Student: The target is a TIGR02647 family protein from Parachlamydiaceae bacterium.

Target sequence: MGNKSHTKDEKLMVCLYETALEANDVHAQFSRYDIGGKIGLHPKGIDTICVLLLQANFIKKGDQDKILLTKNGEELVHRLLRE

Starting minibinder: MRRVRLSRRERRVVRRVVRRQRRRAEARGEEWEGEPSELGNSYAVGQLALHGAPERLSPEELRVARRAARLYAAQQ

Co-folded model of the target and the binder:
Amino acid sequence: MGNKSHTKDEKLMVCLYETALEANDVHAQFSRYDIGGKIGLHPKGIDTICVLLLQANFIKKGDQDKILLTKNGEELVHRLLRE
Amino acid sequence: MRRVRLSRRERRVVRRVVRRQRRRAEARGEEWEGEPSELGNSYAVGQLALHGAPERLSPEELRVARRAARLYAAQQ
């Protein structure tokens, strides 16, 4: 619902944020493939995007294949959702 | 070395902005896990200019960050 006109990397972060809110824990970790799958990304696309998001410090790694937003990522998503 | 089309001066500005962002993360006790790269740096500052925190950027930084964002988009 809040993903209109966002690029794939932005959609991934927004979906991660919204999923964490549903779990009532913005620090919750989720499989990057579960999050990416929700927005229709192929695994290779998810991998490429996550490398970029890690390099930019918008996400950090959890256990195994899981990811969570950094504080920088949360700030970015808050701004994306206000647009 | 990764391909970056920004000038040497522009790359220096990008690194300065990223260094400031890293200091913010460190002050919050948060590890910056990704390996530094010119593409990742350009992406980060571009997102700051477009969405994240344009008010934290000086006029020069904002101009360079917007150029970095355009160059990133052209590589999509």

All structures and binding changes here are computed predictions, not measurements.

In the binder's second helix, A44 rests against target A56. Would A44E be a gain or a loss for binding?

Tutor: A predicted loss, so the starting design remains the parent. E44 still meets target A56, but binder E30 loses its salt bridge to target K60. A charge probably suits this nonpolar spot poorly.

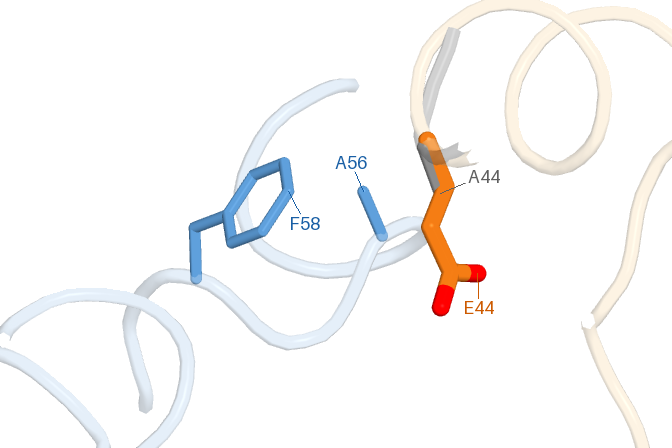
A44E beside target A56 and F58, with the old side chain gray, the new one orange and target residues blue. Here and below, any dashes link polar atoms that lie close in one sampled model; the description keeps to bonds found in a majority of the models.

Student: In the binder's loop, E30 pairs with target K60 and contacts T70 and K71, while W32 touches target Q55, A56 and N57. What does E30L/W32F do to affinity?

Tutor: Lowers it sharply, in the prediction. No reliable bound arrangement emerges. Removing a charge and tryptophan's hydrogen-bond donor may unfasten the loop, though either mutation could be responsible.

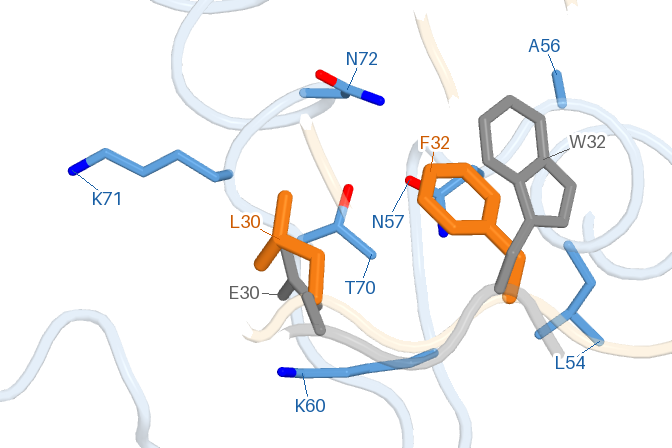
E30L/W32F laid onto the parent's pose, near target A56, N57, K60 and K71.

Student: Consider Y43L/A44V. Binder Y43 hydrogen-bonds to target D9 and lies against L52, L53, F58 and A56, the last shared with binder A44. Does this raise, lower or preserve binding?

Tutor: Raises predicted binding, and this mutant becomes the parent. L43 gives up target D9 but keeps the nonpolar contacts, and V44 stays on target A56. Together, the aliphatic side chains may fit this hydrophobic patch more snugly.

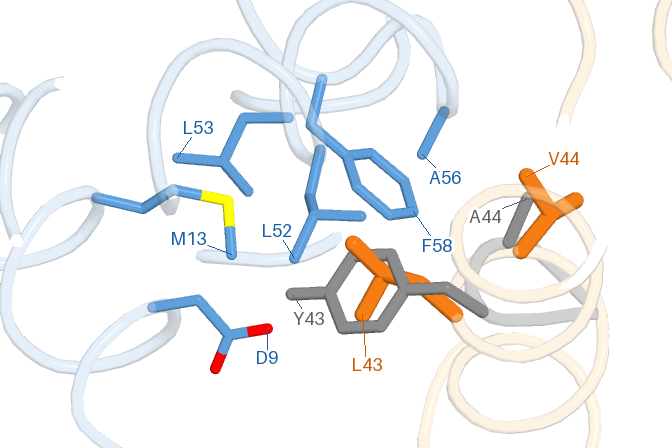
Y43L/A44V with target D9, L52, L53, A56 and F58.

Student: Q21, in the binder's first helix, grazes target N72, and L43 occupies that patch. Would Q21Y/L43M make the binder better?

Tutor: Probably not; it looks far worse. Y21 hydrogen-bonds to target N72, but M43 trades target A56 for D9, and binder G34 loses its backbone hydrogen bond to target L54. Those losses may outweigh the additions.

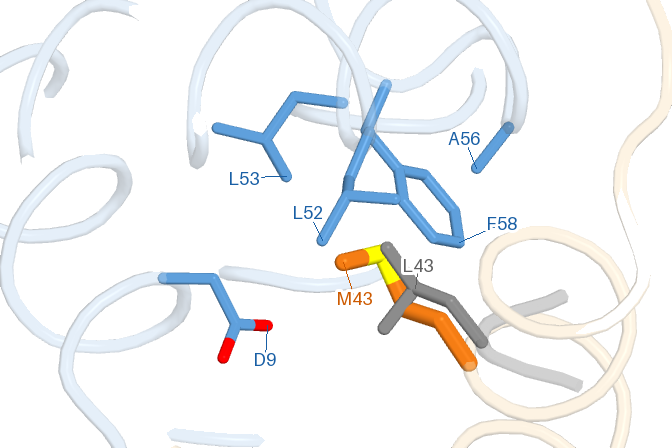
L43M among target D9, L52, L53, A56 and F58.

Student: Binder G34 makes that bond from the loop, and G52, in the second helix, bonds through its backbone to target R79. Tell me what G34H/G52E does to affinity.

Tutor: Lowers predicted affinity greatly, leaving no trustworthy pose. Glycine allows close approaches and unusual backbone angles, which one or both sites may need.

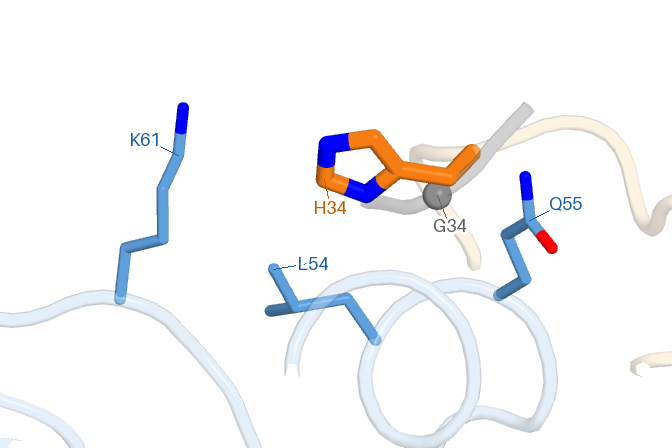
G34H near target L54, Q55 and K61.

Student: Binder E30 and E33 both contact target K60, and E33 also bonds to the backbone of target K61. How does E30I/E33I change affinity?

Tutor: Probably lowers it a lot; the model cannot place this mutant with confidence. Isoleucine's side chain makes neither salt bridges nor hydrogen bonds, so the loop plausibly loses its polar anchors.

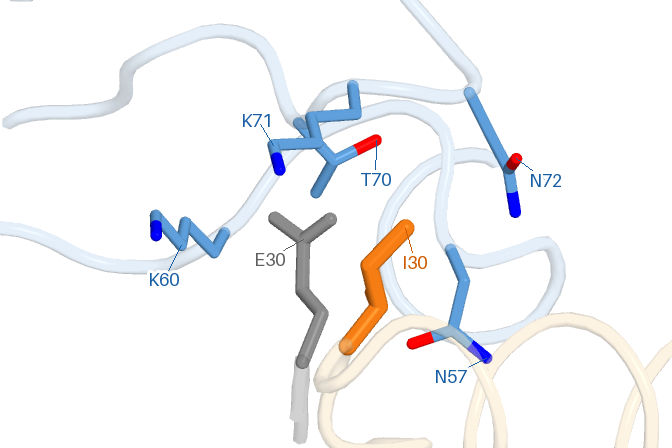
E30I near target K60, T70 and K71.

Student: R28, in the binder's first helix, hydrogen-bonds to target N72, and loop residue E35 brushes target Q55. Would R28I/E35F be a gain or a loss?

Tutor: A large predicted loss. I28 leans on target K71 and F35's backbone bonds to target Q55. Despite new salt bridges elsewhere, binder E33 and G34 lose their holds, suggesting a displaced loop.

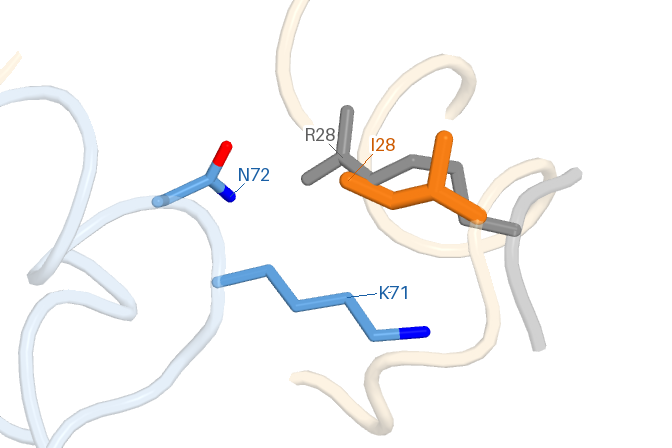
R28I beside target K71 and N72.

Student: Binder A25, in the first helix, just reaches target N57 and N72. H51, in the second, contacts target L76, R79, L80 and E83. What does A25N/H51N do to affinity?

Tutor: Raises it in the model, so both mutations join the parent. N25 hydrogen-bonds to target N57 and N72, while N51 lets go of target E83 and keeps the others. Binder R24 and E55 gain salt bridges. The new polar links may explain the gain, but neither mutation is tested alone.

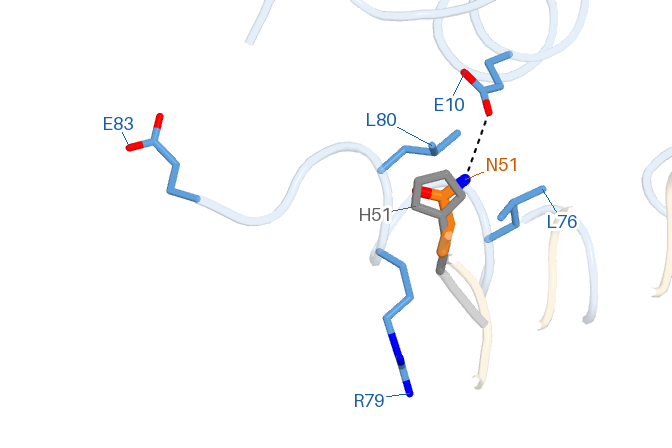
H51N with target E10, L76, R79, L80 and E83.

Student: Consider E30S/L43V, where binder E30 pairs with target K60 and L43 covers the hydrophobic patch. Does it raise, lower or preserve binding?

Tutor: Lowers predicted binding steeply, with no dependable complex to inspect. Serine cannot supply the salt bridge, and valine may be too short for the patch.

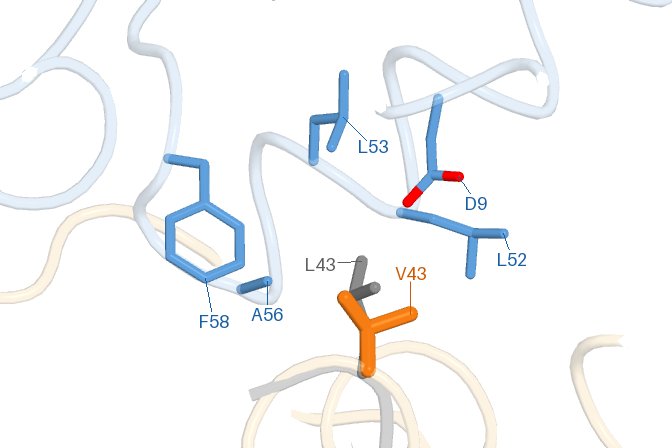
L43V facing target L52, L53, A56 and F58.

Student: Binder N25 bonds to target N57 and N72, and G34 to target L54. Would N25H/G34D make the binder better?

Tutor: Probably not; it looks much worse, and its placement is uncertain. Histidine may not reproduce asparagine's bonding geometry, and aspartate may crowd the loop.

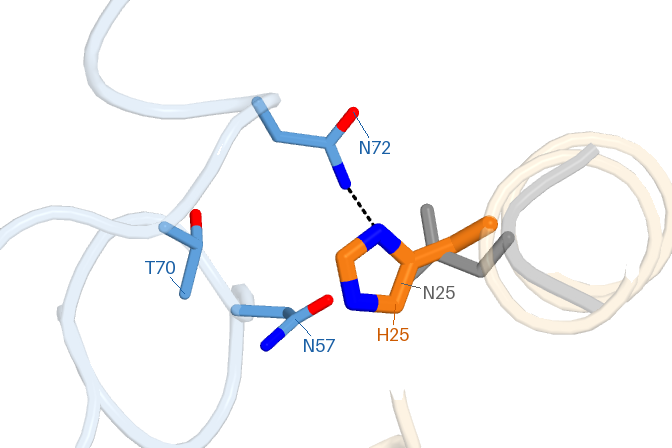
N25H near target N57, T70 and N72.

Student: Q47, in the binder's second helix, hydrogen-bonds to target E10 and lies against F58 and L76. Tell me what Q47E does to affinity.

Tutor: Raises predicted affinity, making this the new parent. E47 keeps the same neighbours but loses the hydrogen bond and puts a negative charge near target E10. That would normally be unfavorable, so the contacts don't explain the gain.

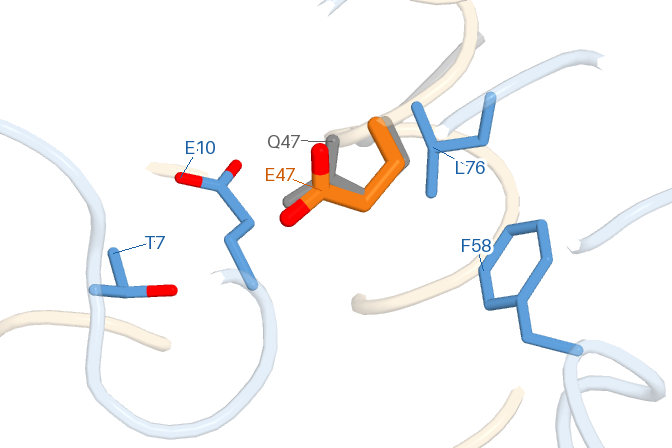
Q47E with target T7, E10, F58 and L76.

Student: Binder loop residues A53 and P54 only skim target R79. How does A53F/P54I change affinity?

Tutor: It is expected to fall a long way. F53 reaches target E75, L76 and R79, while I54 has no lasting contact. Binder L43 loses target L53, and N51 loses target E10 and L80, so the added bulk may shift the second helix.

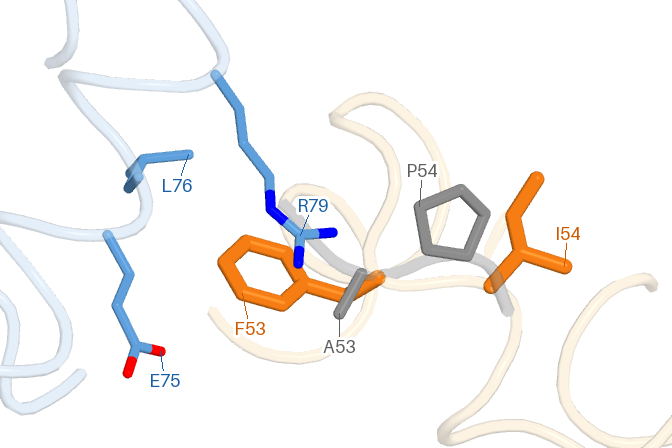
A53F/P54I beside target E75, L76 and R79.

Student: R24, in the binder's first helix, forms a salt bridge with target E75, and P54 sits at the edge of target R79. Would R24F/P54V be a gain or a loss?

Tutor: A heavy predicted loss, without a credible docked structure. Losing the charge pair, proline's rigidity or both could account for it.

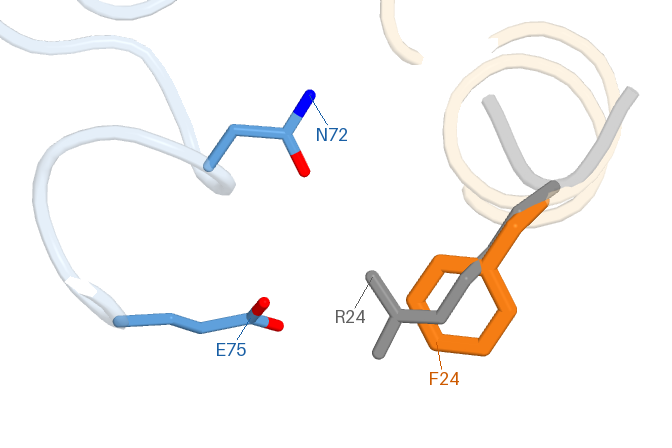
R24F laid onto the parent's pose, near target N72 and E75.

Student: Binder R28 now contacts target K71, N72 and E75, and loop residue E55 pairs with target R79. What does R28N/E55Y do to affinity?

Tutor: Lowers computed affinity severely. Neither new residue holds a steady contact, and binder R24 and E30 lose their salt bridges too. These polar links seem to support one another.

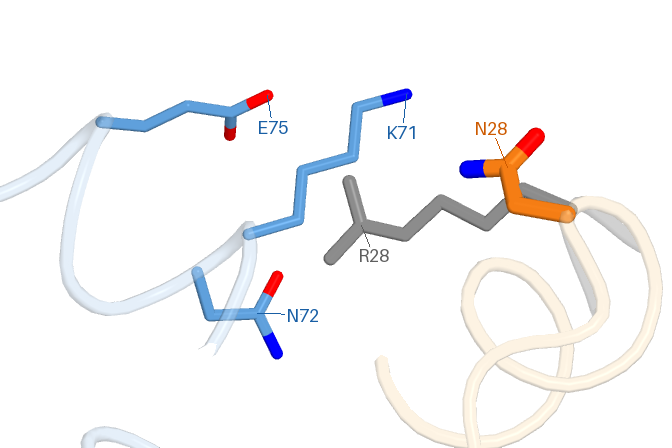
R28N with target K71, N72 and E75.

Student: Consider W32V/G52S. Binder W32 bonds to target Q55's backbone and covers A56 and N57, while G52 bonds to target R79. Is binding raised, lowered or preserved?

Tutor: Greatly lowered, by prediction. S52 keeps its backbone bond. V32 touches target Q55 and N57 but loses the hydrogen bond and A56, and binder G34's bond to target L54 disappears. Valine may be too small to brace the loop, though serine could contribute.

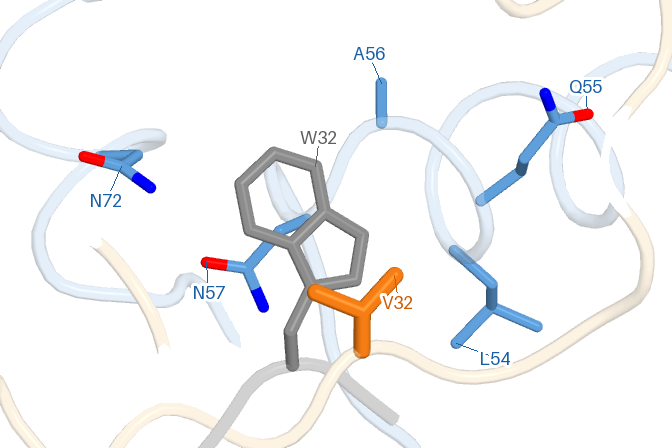
W32V near target L54, Q55, A56 and N57.

Student: Binder E30 meets target K60 and K71, and E47 meets target E10, F58 and L76. Would E30M/E47D make the binder better?

Tutor: Probably not; it looks far worse, with no convincing pose. Methionine removes the salt bridge, and the shorter aspartate may pack less well.

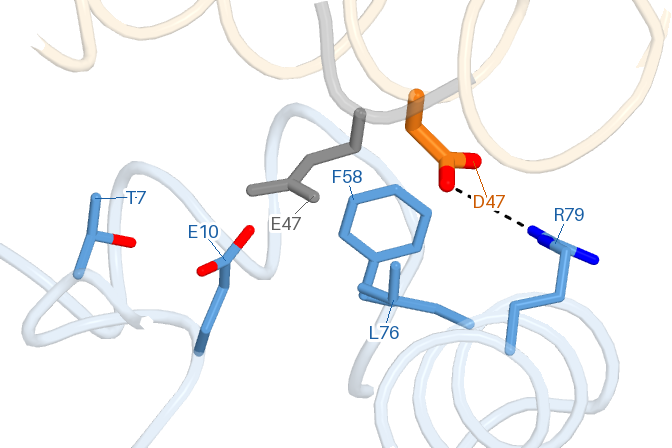
E47D with target E10, F58 and L76.

Student: Which design comes out best overall?

Tutor: The one carrying A25N/Y43L/A44V/Q47E/H51N. It is predicted to bind far better than the start, with a confidently modelled interface.

Its sequence: MRRVRLSRRERRVVRRVVRRQRRRNEARGEEWEGEPSELGNSLVVGELALNGAPERLSPEELRVARRAARLYAAQQ

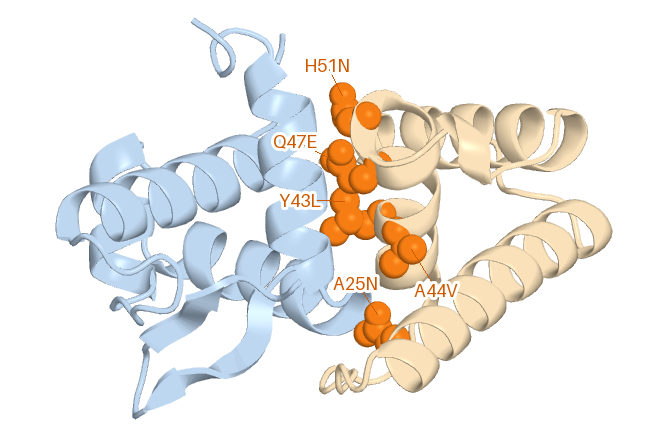
The final complex, with the target pale blue, the binder pale orange and side chains that differ from the start as orange spheres.

Student: What does this target want from a binder?

Tutor: The predictions favor a hydrophobic centre with polar anchors around it. Binder L43 and V44, supported by L39 and Y72, cover the patch formed by target L52, L53, A56 and F58. Beside them, glutamate is favored at binder position 47, for unclear reasons.

Around that centre, they favor binder N25 hydrogen-bonding to target N57 and N72, together with binder N51 near target E10 and L80. They also favor complementary charges: binder R24 and R28 with target E75, E30 with target K60, and E55 with target R79. In the binder's loop, they favor keeping the large W32, the acidic E33 and the tiny G34, all bonding to the target's backbone.

They disfavor glutamate at binder position 44 and added bulk at 53 and 54 together. Every mutant replacing binder E30, W32, G34 or G52 also fares far worse, although each carries a second mutation, so the individual costs remain uncertain.